# Reading a nanobody interface with chorismate-pyruvate lyase

The target was 4-hydroxybenzoate synthetase (chorismate-pyruvate lyase) from Micromonospora, and the binder was a 120-residue nanobody. All structures and binding outcomes here were predicted, and none were measured.

Target sequence: MRDATGVALGARPPGDDVETLFTRHFVAQASRPVGLLDVPVGGLHPGHRCLLATDGMVSTTLEAYHLEPIAAQPVSQGDARLDATDAHWLAVPSAATAFRRRVALRGAVSDTLYVVAESLLVPSRLPAGFGDAIDRFPSGLGAALLASGIESRRELLWFGAGTVPDWYPVAAGRHALQRTYRVVHGGEPVALITESFL

Starting nanobody: QVQLQESGGGLVQAGGSLRLSCAASGSIGLILIMGWYRQAPGKQRELVAHSSIGGVPTYADSVKGRFTISRDNAKNTVYLQMNSLKPEDTAVYYCNANSLEASLGSAQYWGQGTQVTVSS

Numbering runs sequentially along each chain rather than following an antibody scheme.

The starting design used all three binding loops. In CDR1, L30 lay against target G43, L32 against V39 and A161, and I33 against H175. In CDR2, I53 met target P40.

In CDR3, L100 packed against target H48 and L177, and L104 against the helical residues G47, H48, L51 and Y65. The backbone of binder residues 101–103 hydrogen-bonded to target H48, Y65 and H66, while binder N98, S106 and Q108 bonded along the target's 172–175 stretch.

Substitutions always refer to the nanobody, and each candidate was built from and compared with the best design so far.

## Candidate 1

L30->S, S52->Y and S106->D made binding far less likely, by the model, with no reliable pose. Serine shortened the side chain facing target G43, and tyrosine added bulk near L37. Aspartate might seem suited to target R174, but it replaced a serine already bonded to the H175 backbone.

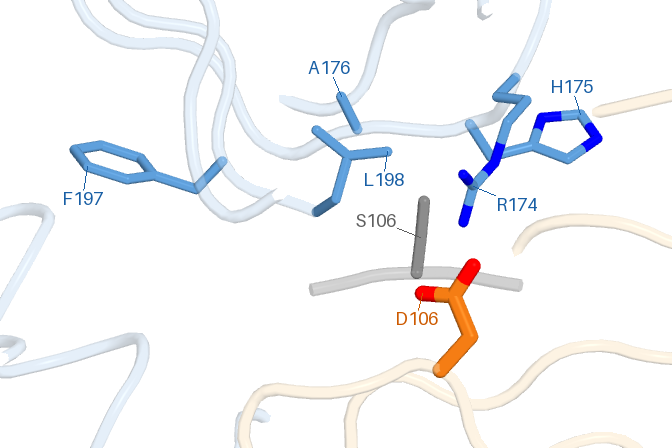
S106->D near target R174, H175 and F197, with the old side chain gray, the new one orange and target residues blue. In every panel, a dashed line is a polar contact in that particular model; only those that persist from model to model count as bonds in the text.

## Candidate 2

With N98->Y and L104->G, predicted binding became far less likely, and no dependable placement emerged. Glycine removed the side chain packed against target G47, H48, L51 and Y65. Tyrosine displaced a compact amide bonded to the target backbone. Either could have been responsible.

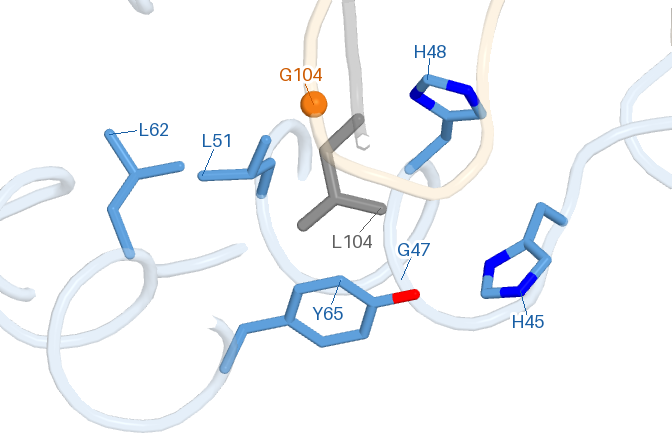
L104->G, overlaid on the earlier pose, beside target H48, L51 and Y65.

## Candidate 3

Combining I33->M, S52->Q and N98->D gave a design far more likely to bind, by the model. It became the best design so far.

All three residues converged on target H175. M33 preserved the packing there. Where S52 had only grazed target L37, the longer Q52 packed against L37 and H175 and hydrogen-bonded to the histidine. D98 gave up contacts with target G173 and R174 but bonded to both the backbone and side chain of H175.

Nearby, binder L30 gained target P40, and L32 traded V39 for A176 and H175. Surrounding the histidine with polar partners plausibly helped, though no substitution could be credited alone.

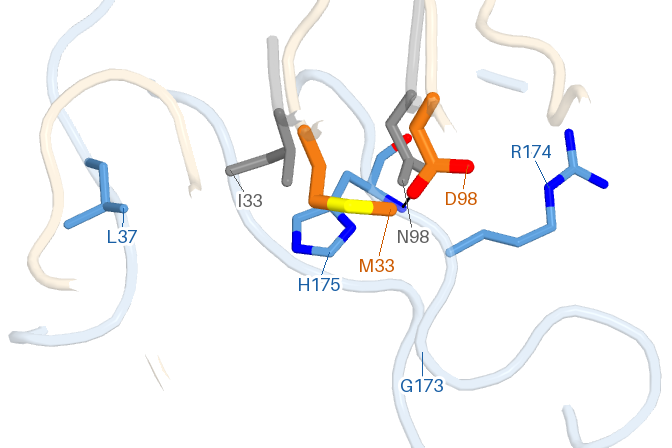
N98->D and I33->M around target G173, R174 and H175.

## Candidate 4

The model rated G54->H, L104->V and A107->E far less likely to bind and could not place the nanobody confidently. Valine probably reached less of the target's helical patch than leucine. The other substitutions enlarged residues that had merely brushed target L37, D38 and R174.

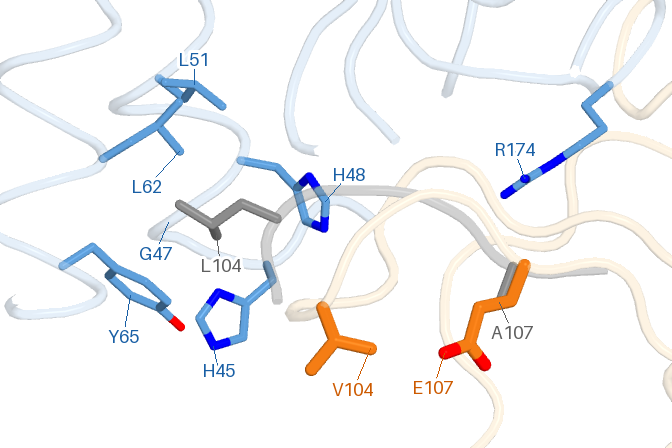
L104->V and A107->E, overlaid on the earlier pose, near target H48, Y65 and R174.

## Candidate 5

D98->N, L104->I and S106->Y sharply lowered the predicted chance of binding, leaving the pose uncertain. Asparagine had been accommodated in the starting design, so the other substitutions drew more suspicion. Isoleucine branches closer to the backbone than leucine, and tyrosine probably could not reproduce serine's short reach to the target H175 backbone.

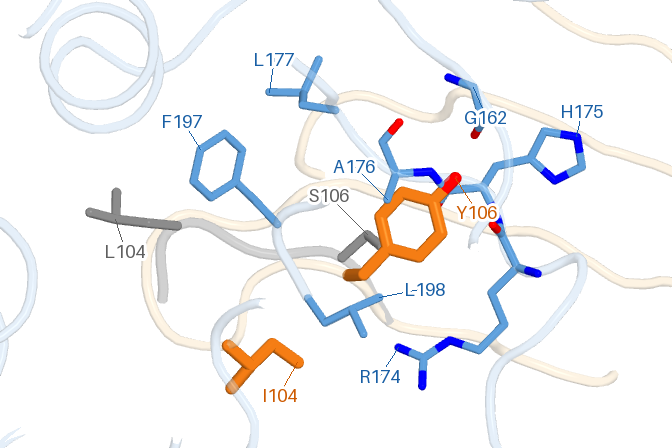
S106->Y and L104->I, overlaid on the earlier pose, with target R174, H175 and F197.

## Candidate 6

A design carrying L32->A and Q52->Y was far less likely to bind, by the model. No trustworthy pose remained. Alanine may have left a gap against target A161, H175 and A176, while tyrosine exchanged a flexible partner of H175 for a rigid ring.

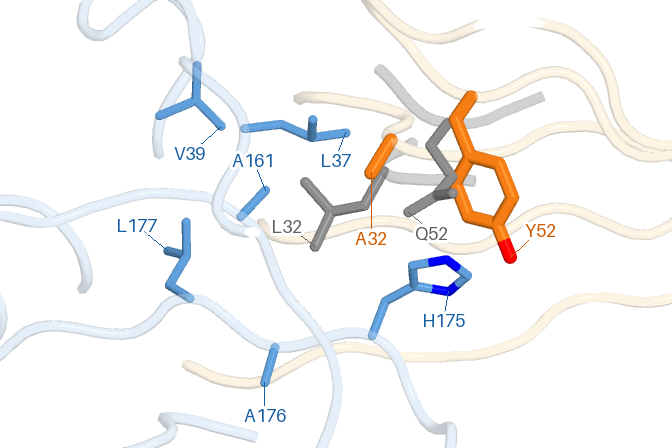
Q52->Y and L32->A near target L37, A161 and H175.

## Candidate 7

After Q52->H, A102->L and G105->Y, binding looked far less likely to the model, which found no convincing arrangement. Histidine can hydrogen-bond but may have lacked glutamine's reach toward target H175. The larger CDR3 residues might have crowded the loop near target Y65, H48 and F197.

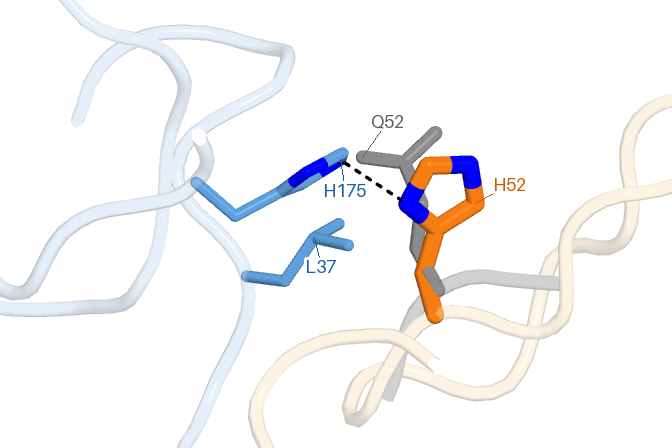
Q52->H beside target L37 and H175.

## Candidate 8

I53->V, S103->A and L104->Y left the nanobody far less likely to bind in the prediction, without a settled pose. Valine trimmed the side chain touching target P40. Alanine could in principle retain the backbone bond to target H66, so tyrosine's bulk between the helices seemed a stronger suspect.

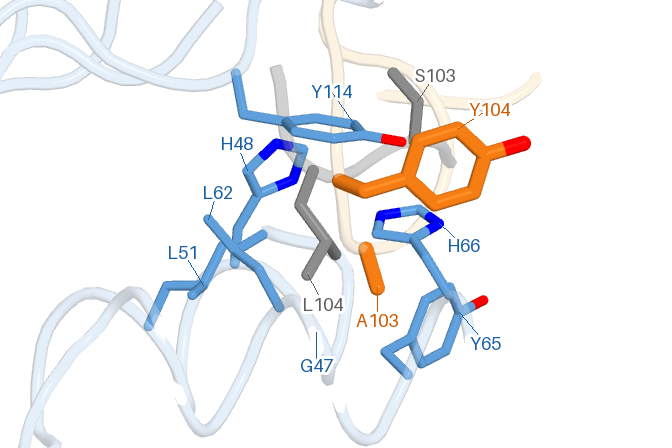
L104->Y and S103->A among target H48, L51, Y65 and H66.

## Candidate 9

For L100->E, A102->L and L104->F, the modelled likelihood of binding fell steeply, and the placement was unreliable. Glutamate introduced charge where leucine had packed against target H48 and L177, probably an expensive place to shed water. Positions 102 and 104 also grew beside target Y65.

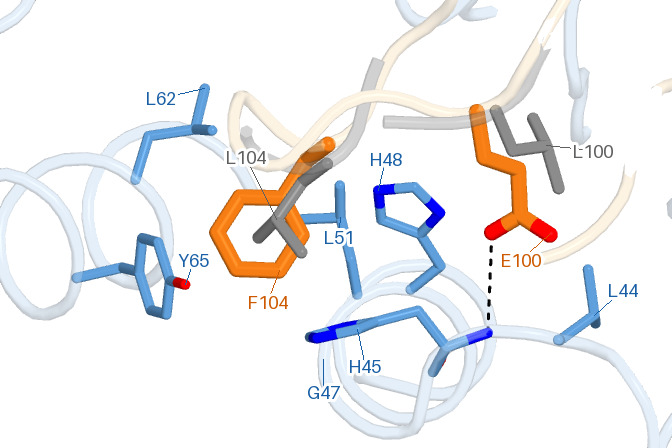
L104->F and L100->E near target H48, L51 and Y65.

## Candidate 10

L30->D, D98->W and L104->F produced a candidate predicted to be far less likely to bind. Its pose was unresolved. Aspartate put charge where leucine had met target P40 and G43, and tryptophan removed the carboxylate bonded to H175. The cost of phenylalanine could not be separated from these.

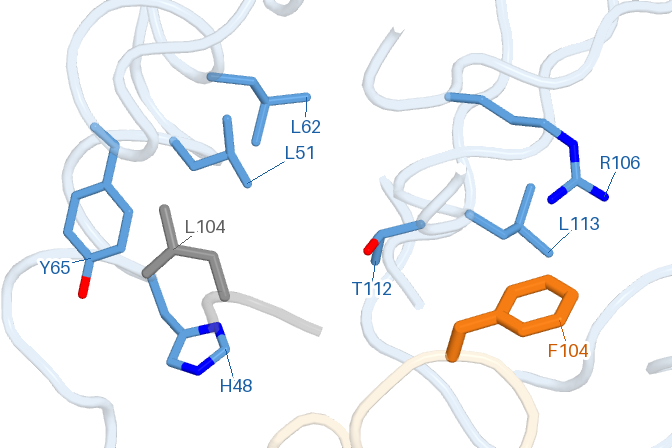
L104->F, overlaid on the earlier pose, near target H48, L51, L62 and Y65.

## Candidate 11

With L30->M and V56->K, the nanobody was more likely to bind, by the model, and both were carried into the new best design so far.

M30 kept target P40 and G43 and also reached L44, as suits a long, flexible, nonpolar side chain. Binder D98 picked up packing against target R174. Position 56 made no steady contact before or after, so methionine offered the clearer explanation, although its effect was not isolated.

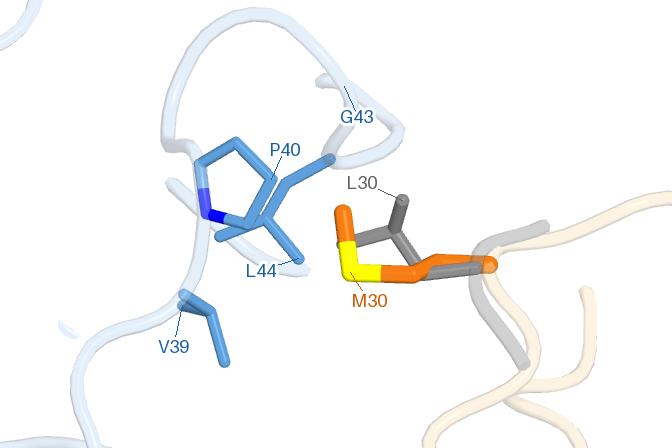
L30->M against target P40, G43 and L44.

## Candidate 12

G54->N, L100->W and E101->D made the modelled complex far less likely to form, with no credible pose. Tryptophan may have overfilled the space by target H48 and L177. Losing glycine could have constrained CDR2, while shortening residue 101 need not have broken its backbone bond to target H48.

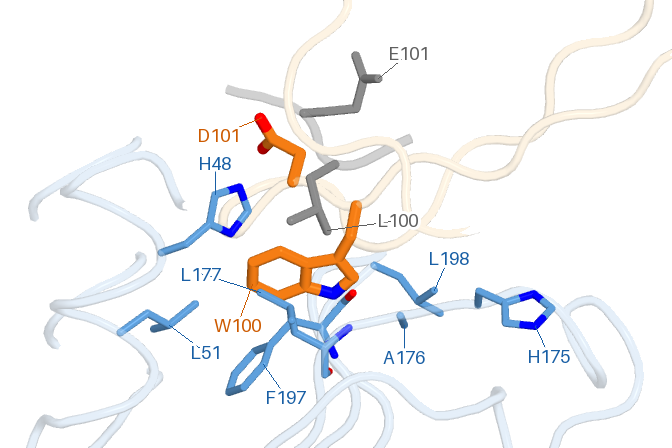
L100->W and E101->D, overlaid on the earlier pose, near target H48, L177 and F197.

## Candidate 13

A102->P and S103->T left the design about as likely to bind, by the model, and were not adopted. Both positions retained their backbone bonds to target Y65 and H66, which may explain their tolerance of these compact side chains. Binder L32 lost contact with target A161.

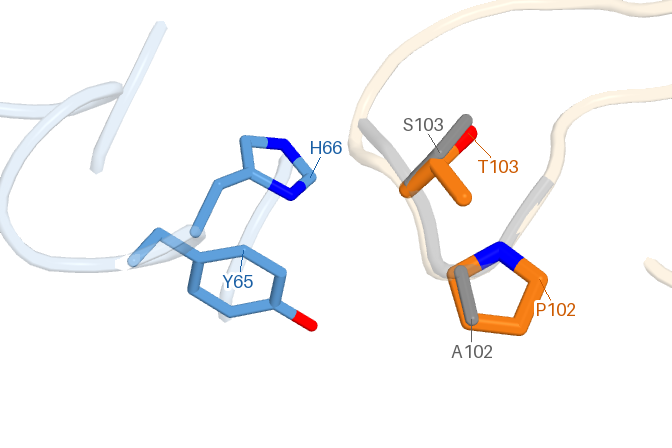
S103->T and A102->P beside target Y65 and H66.

## Candidate 14

The pair L100->M and G105->S was far less likely to bind, according to the model. M100 kept target H48 and L177 and added F197, while S105 met Y114. Binder A102 and L104 gained target H45 and L62, respectively.

Binder S106 exchanged its bond to the target H175 backbone for one to R174, and L32 lost A161. These contacts did not explain the large decline. Replacing glycine might have strained the loop.

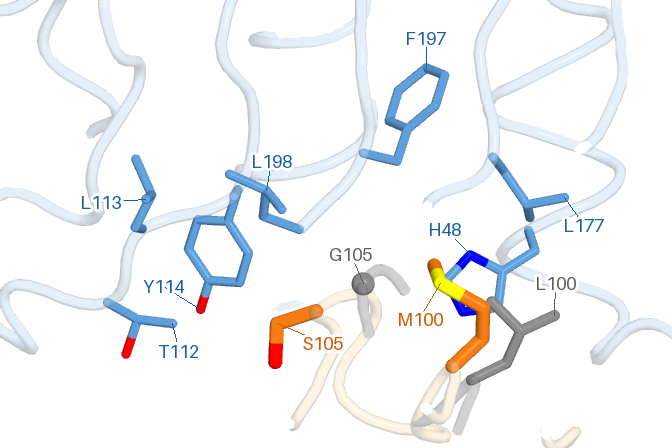
L100->M and G105->S near target H48, Y114, L177 and F197.

## Candidate 15

Predicted binding became far less likely with M30->V and I53->H, and no secure pose was found. Both positions had packed against target P40. Valine probably could not span to L44, and histidine brought a polar ring to a nonpolar contact.

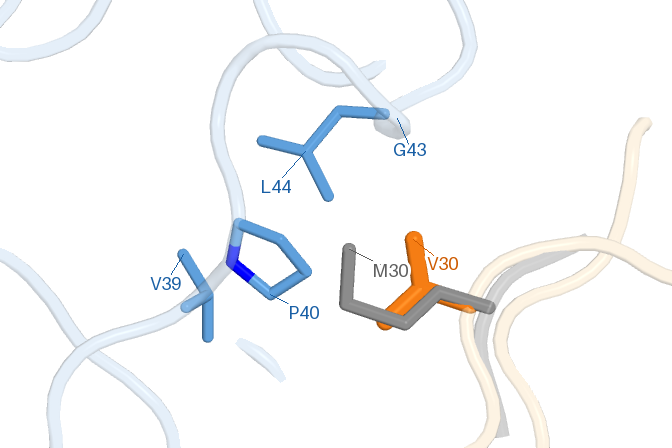
M30->V facing target P40, G43 and L44.

## Candidate 16

L32->Y and S106->N yielded a design the model judged far less likely to bind and could not position reliably. Tyrosine may have been too large beside target A161 and A176. Asparagine remained polar but changed the geometry available for bonding to the target H175 backbone.

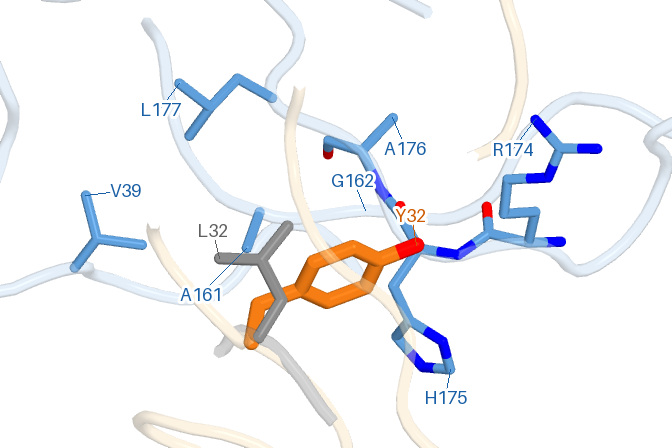
L32->Y, overlaid on the earlier pose, near target A161, H175 and A176.

## Candidate 17

Together, E101->K, A102->P and S103->T made binding more likely, by the model, and all three were kept. Since the latter two had been roughly neutral in candidate 13, lysine made the difference in this setting.

K101 only grazed target H48, and P102 only grazed H45, both losing their earlier backbone bonds. The T103 backbone switched from target H66 to H48, which also gained a bond from the G105 backbone. Binder L104 added target H66, S106 exchanged its H175 backbone bond for one to R174, and L32 lost A161. Lysine thus seemed to act indirectly, perhaps by changing how the loop sat.

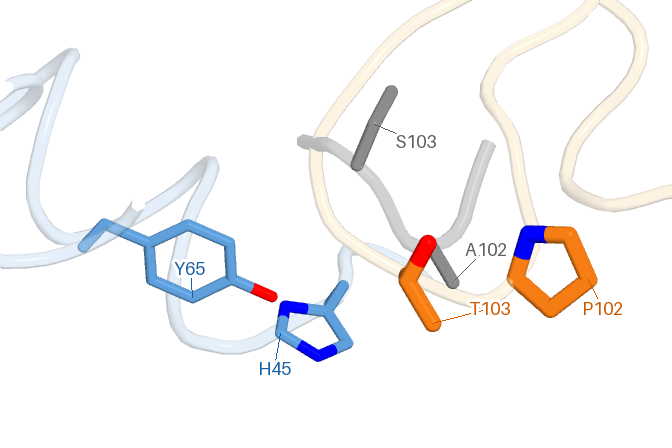
S103->T and A102->P near target H45 and Y65, with the old binder overlaid on the new pose.

## The resulting design

Candidate 17 was the best overall, with a confidently predicted interface, and was far more likely to bind than the starting design, by the model. It combined the substitutions from candidates 3, 11 and 17.

Final nanobody: QVQLQESGGGLVQAGGSLRLSCAASGSIGMILMMGWYRQAPGKQRELVAHSQIGGKPTYADSVKGRFTISRDNAKNTVYLQMNSLKPEDTAVYYCNADSLKPTLGSAQYWGQGTQVTVSS

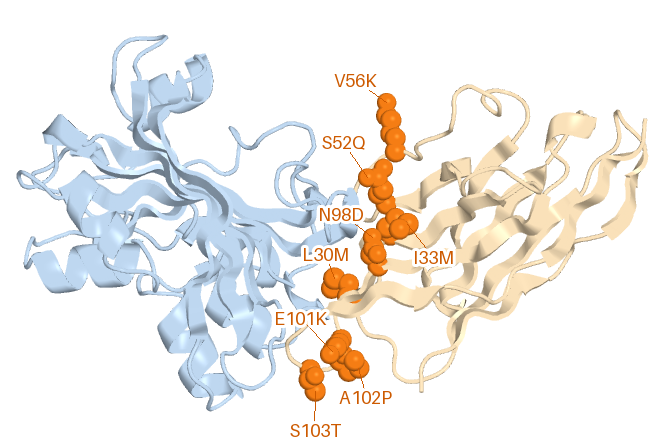
The whole final complex, with the target pale blue, the binder pale orange and side chains that differ from the start as orange spheres.

## What the predictions favored

Around target H175, the predictions favored hydrogen-bonding partners at binder Q52 and D98, supported by nonpolar L32 and M33. Small, polar S106 suited neighboring target R174. Over target P40, G43 and L44, they favored the long, nonpolar M30, with I53 also covering P40.

On the target's helical patch around H48, they favored leucines at binder 100 and 104, with backbone bonds from T103 and G105. Binder positions 101–103 allowed some change, and lysine was preferred at 101 alongside P102 and T103.

The predictions argued against shrinking or charging the nonpolar contacts, adding aromatic bulk at binder 32, 52 or 98, and replacing L100, L104, G105 or S106. Those substitutions always came in combinations, so their individual costs remained uncertain.